# Shaping a nanobody interface against a DUF4157 protein

A loop glutamate, set beside a tyrosine, a phenylalanine and a histidine, distinguished the binding site on this DUF4157 domain-containing protein from Bacteroidota. The site also included several arginines and a helical patch of aromatic residues and leucines. All structures and binding outcomes described here were predicted by computation, and none was measured.

Target sequence: MRFKGFLLNIPSLWVDGMALFPFILSRRKTPSRYFLNHERIHLKQQLELGLVIFYVWYFVEYLIRLAQYRKHYLAYLHISFEKEAYTHERDLGYLRKRRFCAWWKYL

Starting nanobody: DVQLVESGGGLVQPGGSLRLSCVASGFDFGAYRMGWVRQAPGKGLEWVSDIGVFGNTLYADSVKGRFAISRDNAKNTLYLQMNRLKPEDTAVYYCARHSPEHYDDPLESIEIAGQGTQVTVSS

Folding the sequences together gives this model.
């Protein structure tokens, strides 16, 4: 059985949701299937790199993308982890076929 | 401010093709999921197709293999190529901008839609 993460409902969360392995933090009590799929892609990424290395890499990549795009939201979208997640979030079968460290292709 | 202007609709015979266009203004087009919905006479809205910020596409089963959604972020334009049209495809087609938030029902994620363009498939 594939690990799906532990859902925590946090109504005061400042973002719609985030992944902190092994948890998925959600502002909504019953988040959509696509939200969960998106965050589960992040759980897999975090498992591959470890939580600390994932977020350090995430932040460093964010700064690089911010220098490239000069706009916060475009920088966020083009972080390799987010690009993988947004590309596949509506493919509910993606995690069954995802290769190890698939985020590398989105650099 | 925010505007979505559809065009390209018309009357076509069964088996024909049409290409719909949607020109967006007033927002950062490349940052949003975009899509098409349609409303047949006397019926509710039906989701047709979506395209993500990175070009990933999804289609309703009723149009899969016949319709192709695409986007040109440089022109702020969303397209829908409709091939092998059937009388059942007759509807007003609306260009839609989706919320960044995720919904199970794609109709619920629509923040803004255009005025629509009429597509009529009839012999």

Residues were numbered sequentially along each chain, without an antibody numbering scheme.

## The aromatic pocket and the helical patch

The first variant, N56F+H102L, left predicted binding about the same. In the binder's CDR2 loop, N56 had hydrogen-bonded to the backbone of target T87, whereas F56 rested against target D91. In CDR3, L102 lost the histidine's hydrogen bond to target E89 but still occupied the pocket formed by Y34, F35 and E89. Neither swap was kept.

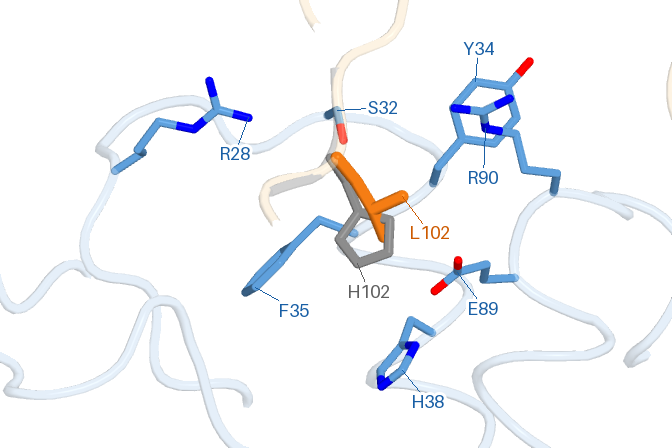
H102L is shown with the old side chain in gray, the new one in orange, and target residues, including Y34, F35 and E89, in blue. Each close-up shows one of several predicted models, with close polar atoms joined by dashes; the text goes by what most predictions agree on, which may be fewer bonds.

A31Y, in CDR1, was predicted to strengthen binding. Alanine had contacted only target Y73, while tyrosine also reached L74, probably burying more of this hydrophobic patch. The variant became the best design so far.

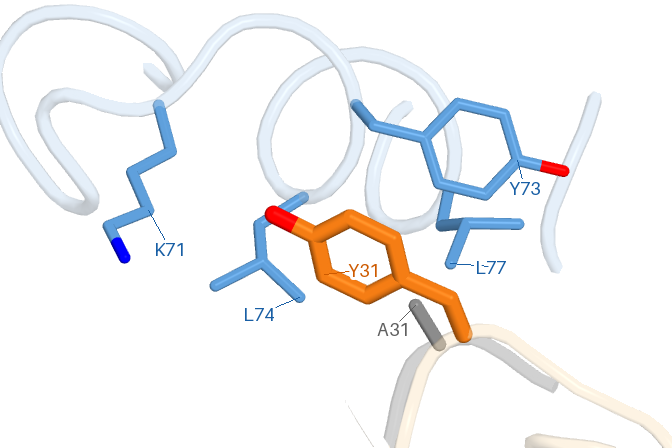
A31Y is shown beside target K71, Y73, L74 and L77.

## The charged rim and its neighbours

With G30V+V53A+D104N, predicted affinity decreased sharply. Binder positions 30 and 53 had only grazed the target, but D104 in CDR3 had held target R33 through both a salt bridge and a hydrogen bond to its backbone. Neutral N104 kept only a contact with target S32. That loss was a plausible cause, although this variant did not isolate it.

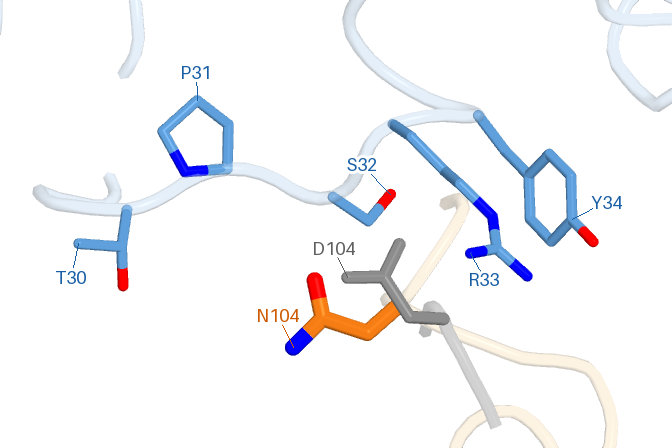
D104N is shown near target S32, R33 and Y34.

Y31F+Y103D was predicted to diminish binding greatly. F31 still lay against target Y73 and L74, while D103 exchanged the tyrosine's packing and hydrogen bond with target R28 for a salt bridge. Next door, binder H102 lost its backbone hydrogen bond to R28 and its packing against target E89, suggesting that CDR3 sat less well.

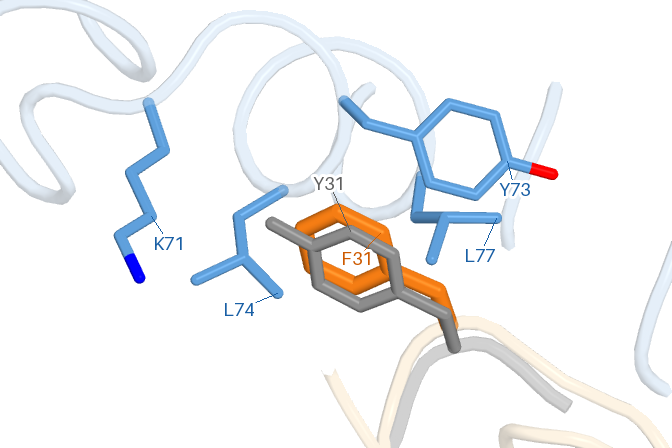
Y31F is shown with target Y73, L74 and L77.

D104T alone made predicted binding much weaker. Threonine lost the aspartate's interactions with target R33, and the backbone of binder H102 no longer bonded to target R28 or S32. The aspartate therefore appeared both to pair with the arginine and to position the surrounding loop.

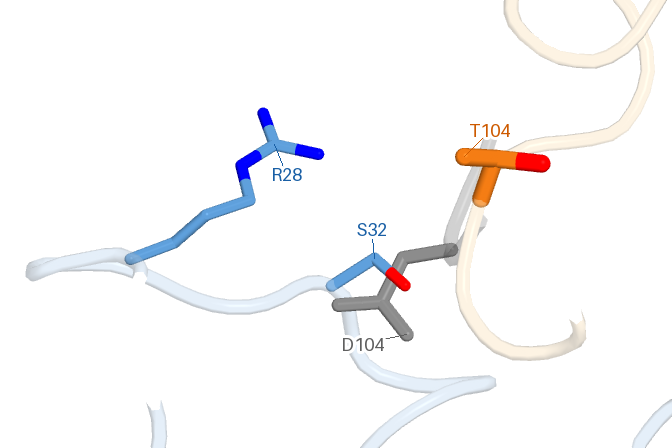
D104T is shown near target R28 and S32, with the old binder laid onto the new pose.

Predicted affinity was lower for Y31A+L58I+E101D. Returning to alanine gave up the contact with target L74, and I58 only brushed target R90, against which leucine had packed. D101 preserved the glutamate's salt bridge to target R28, so reduced packing seemed the likelier explanation.

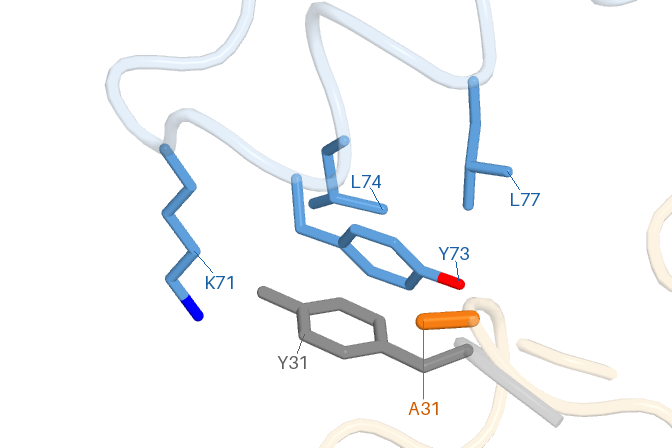
Y31A is shown facing target Y73 and L74.

L58H+E101G was predicted to weaken binding. Histidine maintained contact with target R90, but glycine made no lasting contact. Losing the salt bridge to target R28, perhaps along with some loop rigidity, may have outweighed any relief from removing an acid near target D16.

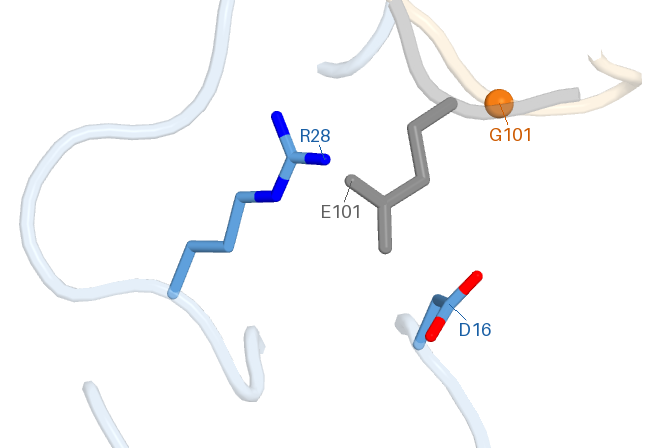
E101G is shown with target D16 and R28.

P106D made little difference to predicted affinity and was not carried forward. The CDR3 proline had scarcely reached target R90, whereas aspartate formed a salt bridge with it. Such pairs can yield little net gain, because both charges must shed some of their water.

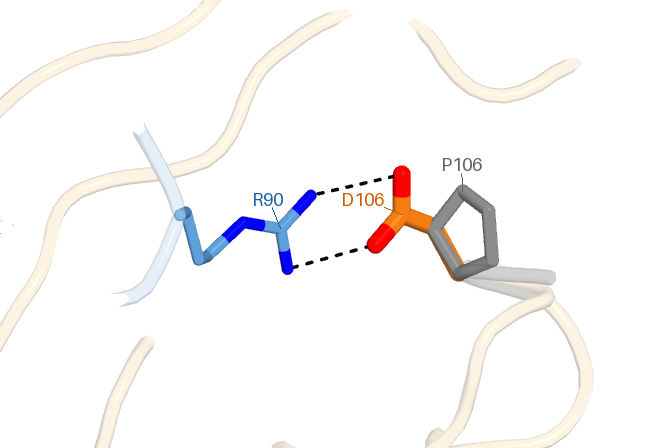
P106D is shown beside target R90.

For E101W, predicted affinity was far lower. Tryptophan lay against target D16 without the charge repulsion, but the salt bridge to target R28 disappeared, as did the backbone hydrogen bond from binder H102 to that arginine. As with glycine, pairing with R28 seemed to matter more than the repulsion from D16.

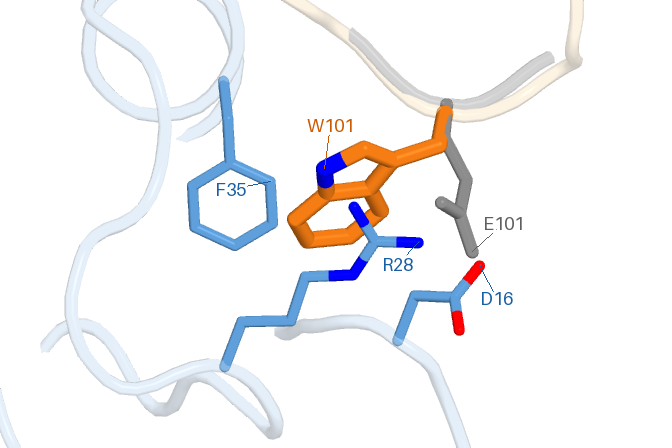
E101W is shown among target D16, R28 and F35.

## The pocket's polar groups and the CDR1 edge

Y31A+H102R was predicted to weaken binding severely. A31 again lost target L74. R102 formed salt bridges with target E39 and E89 and a hydrogen bond to Y86, but lost the backbone bond to target R28. Burying a long, charged side chain may have been costly, although the alanine probably contributed too.

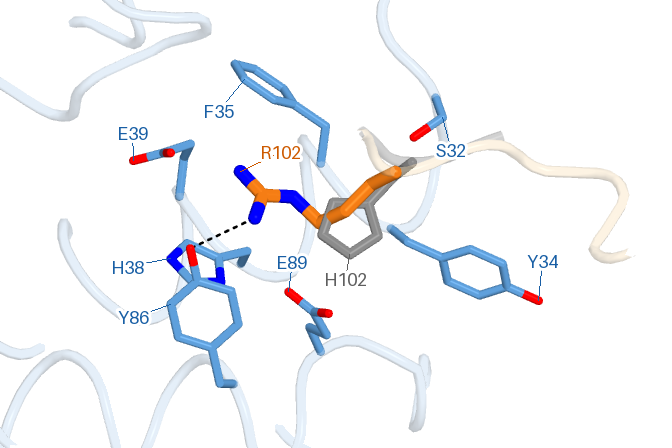
H102R is shown with target Y34, F35, E39, Y86 and E89.

Predicted binding was also much weaker with D50A+N56Y+H102R. The swaps removed side chains that had bonded to target R90, T87 and E89, respectively. The complex could not be modelled reliably, so no new contacts could explain the result.

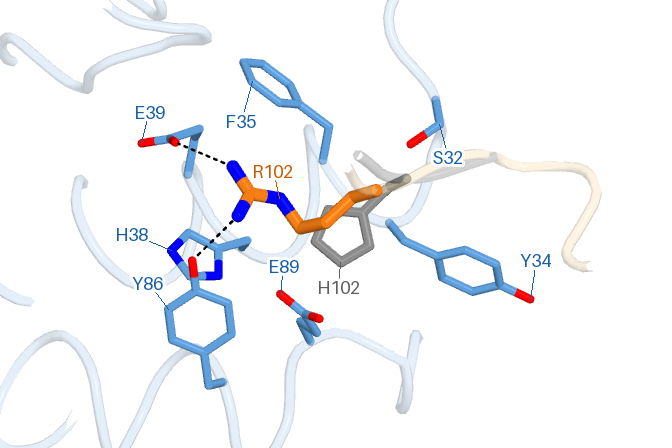
H102R is shown near target H38, E39 and E89.

Y31V+H102Y was predicted to boost binding over the best design so far, which still carried only A31Y. Valine kept target Y73 and touched L77 in place of L74. Y102 retained the pocket packing and the hydrogen bond to target E89, and added another to target H38, though its backbone bond to S32 was lost. Elsewhere, binder D104 gained a hydrogen bond to target S32, and binder D50 lost its salt bridge to target R90. The reach of the tyrosine hydroxyl offered a plausible explanation, but the swaps were not separated, and both were carried forward.

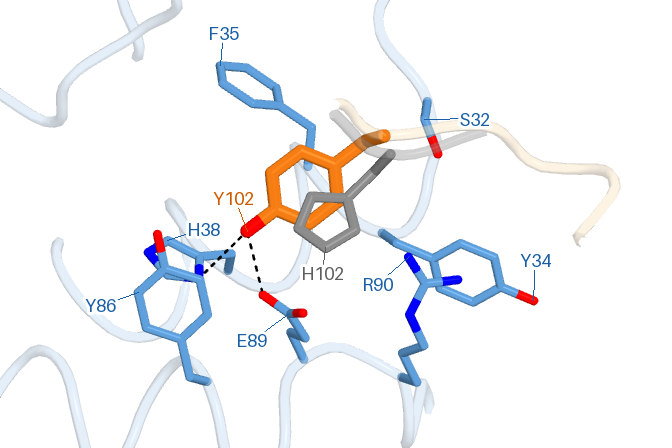
H102Y is shown among target Y34, F35, H38 and E89.

Predicted affinity increased again with G30E+V31Y+P100L. E30 packed against target L74, where glycine had made no stable contact, and the restored Y31 covered target Y73 and L74. L100 only skimmed Y73, replacing a proline with no persistent contact. Fuller coverage of the helical patch may have been responsible, and all three swaps entered the best design so far.

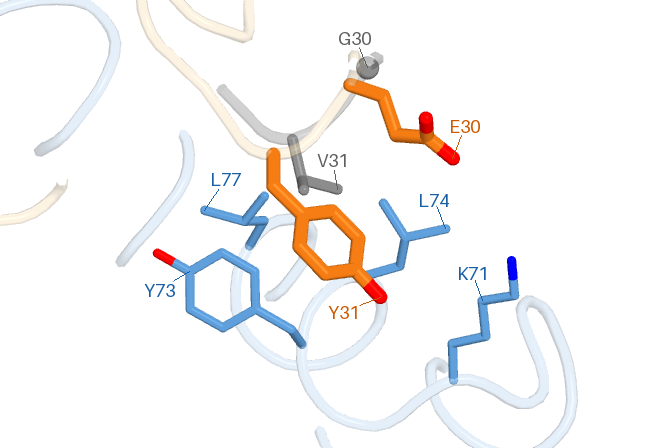
V31Y and G30E are shown beside target K71, Y73, L74 and L77.

## CDR3 across the pocket and rim

Y102R on its own was predicted to diminish binding. Arginine formed a salt bridge with target E89 and hydrogen bonds to H38 and Y86, while its backbone bonded to target S32 instead of R28. Binder D104 also lost its hydrogen bond to S32. Despite its glutamate, the pocket apparently suited a neutral ring better than a flexible cation.

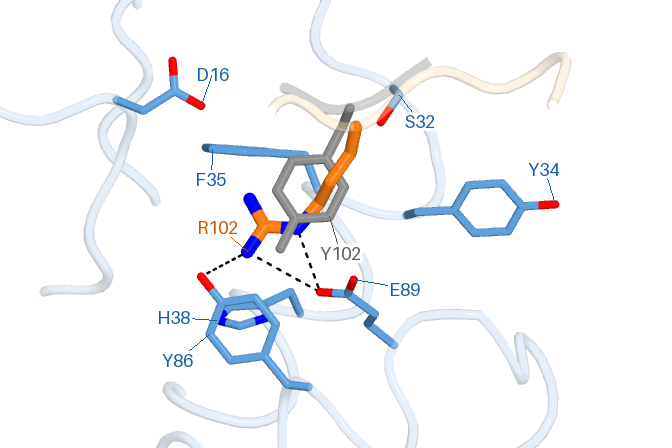
Y102R is shown with target S32, H38, Y86 and E89.

With E30S+Y31L+D104N, predicted affinity decreased steeply. S30 lost target L74, although L31 preserved both of the tyrosine's contacts. N104 still bonded to the backbone of target R33 but lacked the salt bridge and the hydrogen bond to target S32. This again suggested a need for negative charge, though the CDR1 swaps may have shared the cost.

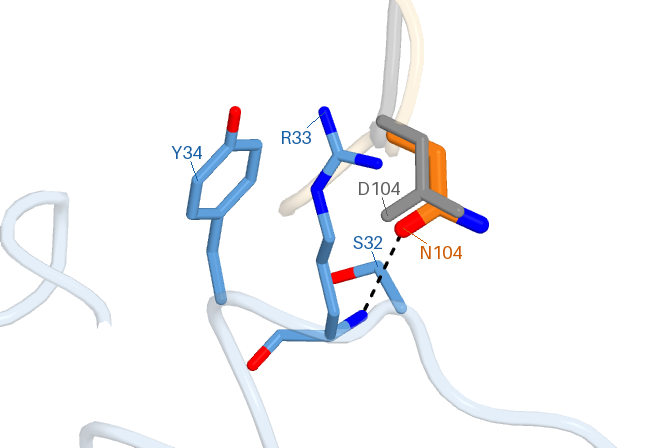
D104N is shown alongside target S32, R33 and Y34.

N56L+E101H+D104W gave far weaker predicted binding. It removed the side chain that had bonded to target T87 and the acids that had paired with target R28 and R33. No dependable arrangement of the complex emerged, leaving the new contacts unknown.

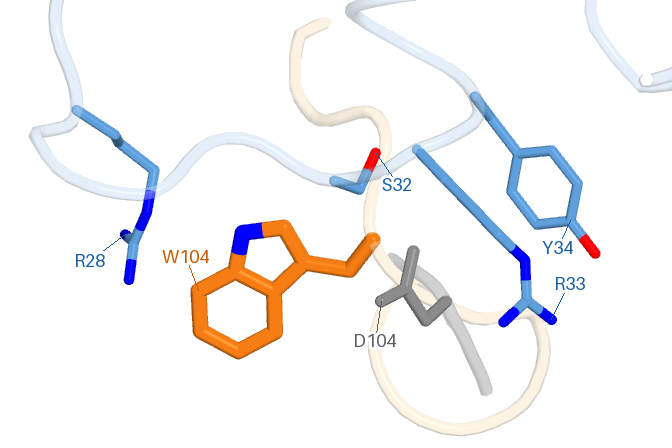
D104W is shown with target R28, S32, R33 and Y34.

## The interface as a whole

The best design overall came from the G30E+V31Y+P100L variant and differed from the starting nanobody by G30E+A31Y+P100L+H102Y. Its predicted binding was much stronger than at the start, and its interface was modelled with confidence.

Final sequence: DVQLVESGGGLVQPGGSLRLSCVASGFDFEYYRMGWVRQAPGKGLEWVSDIGVFGNTLYADSVKGRFAISRDNAKNTLYLQMNRLKPEDTAVYYCARHSLEYYDDPLESIEIAGQGTQVTVSS

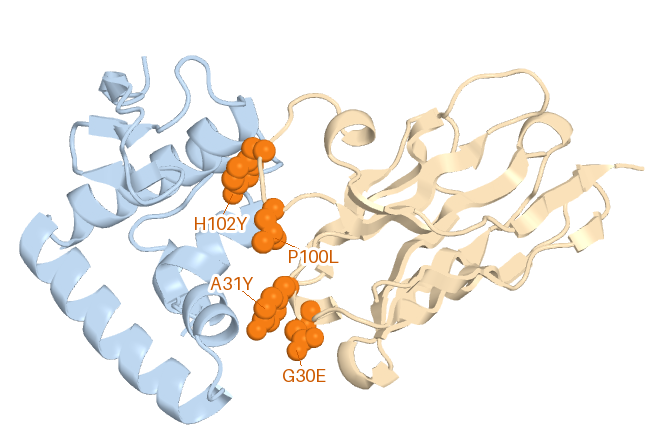
The final complex is shown with the target in pale blue, the binder in pale orange, and side chains that differ from the start as orange spheres.

The predictions favored a CDR3 that placed a neutral side chain in the pocket with an acid on either side. Tyrosine at binder position 102 packed against target Y34 and F35 while bonding to H38 and E89. An acid at 101 paired with target R28, and aspartate at 104 held target R33. In CDR1, tyrosine at 31 was favored over alanine for covering target Y73 and L74, with E30 alongside it in the best design.

That design also retained binder F54 against target L77, H78, K83 and Y86, binder N56 at target T87, and binder L58 at target R90, although none was tested alone. The predictions argued against removing the charge at 101 or 104, placing arginine at 102, or assuming that an extra salt bridge would strengthen binding.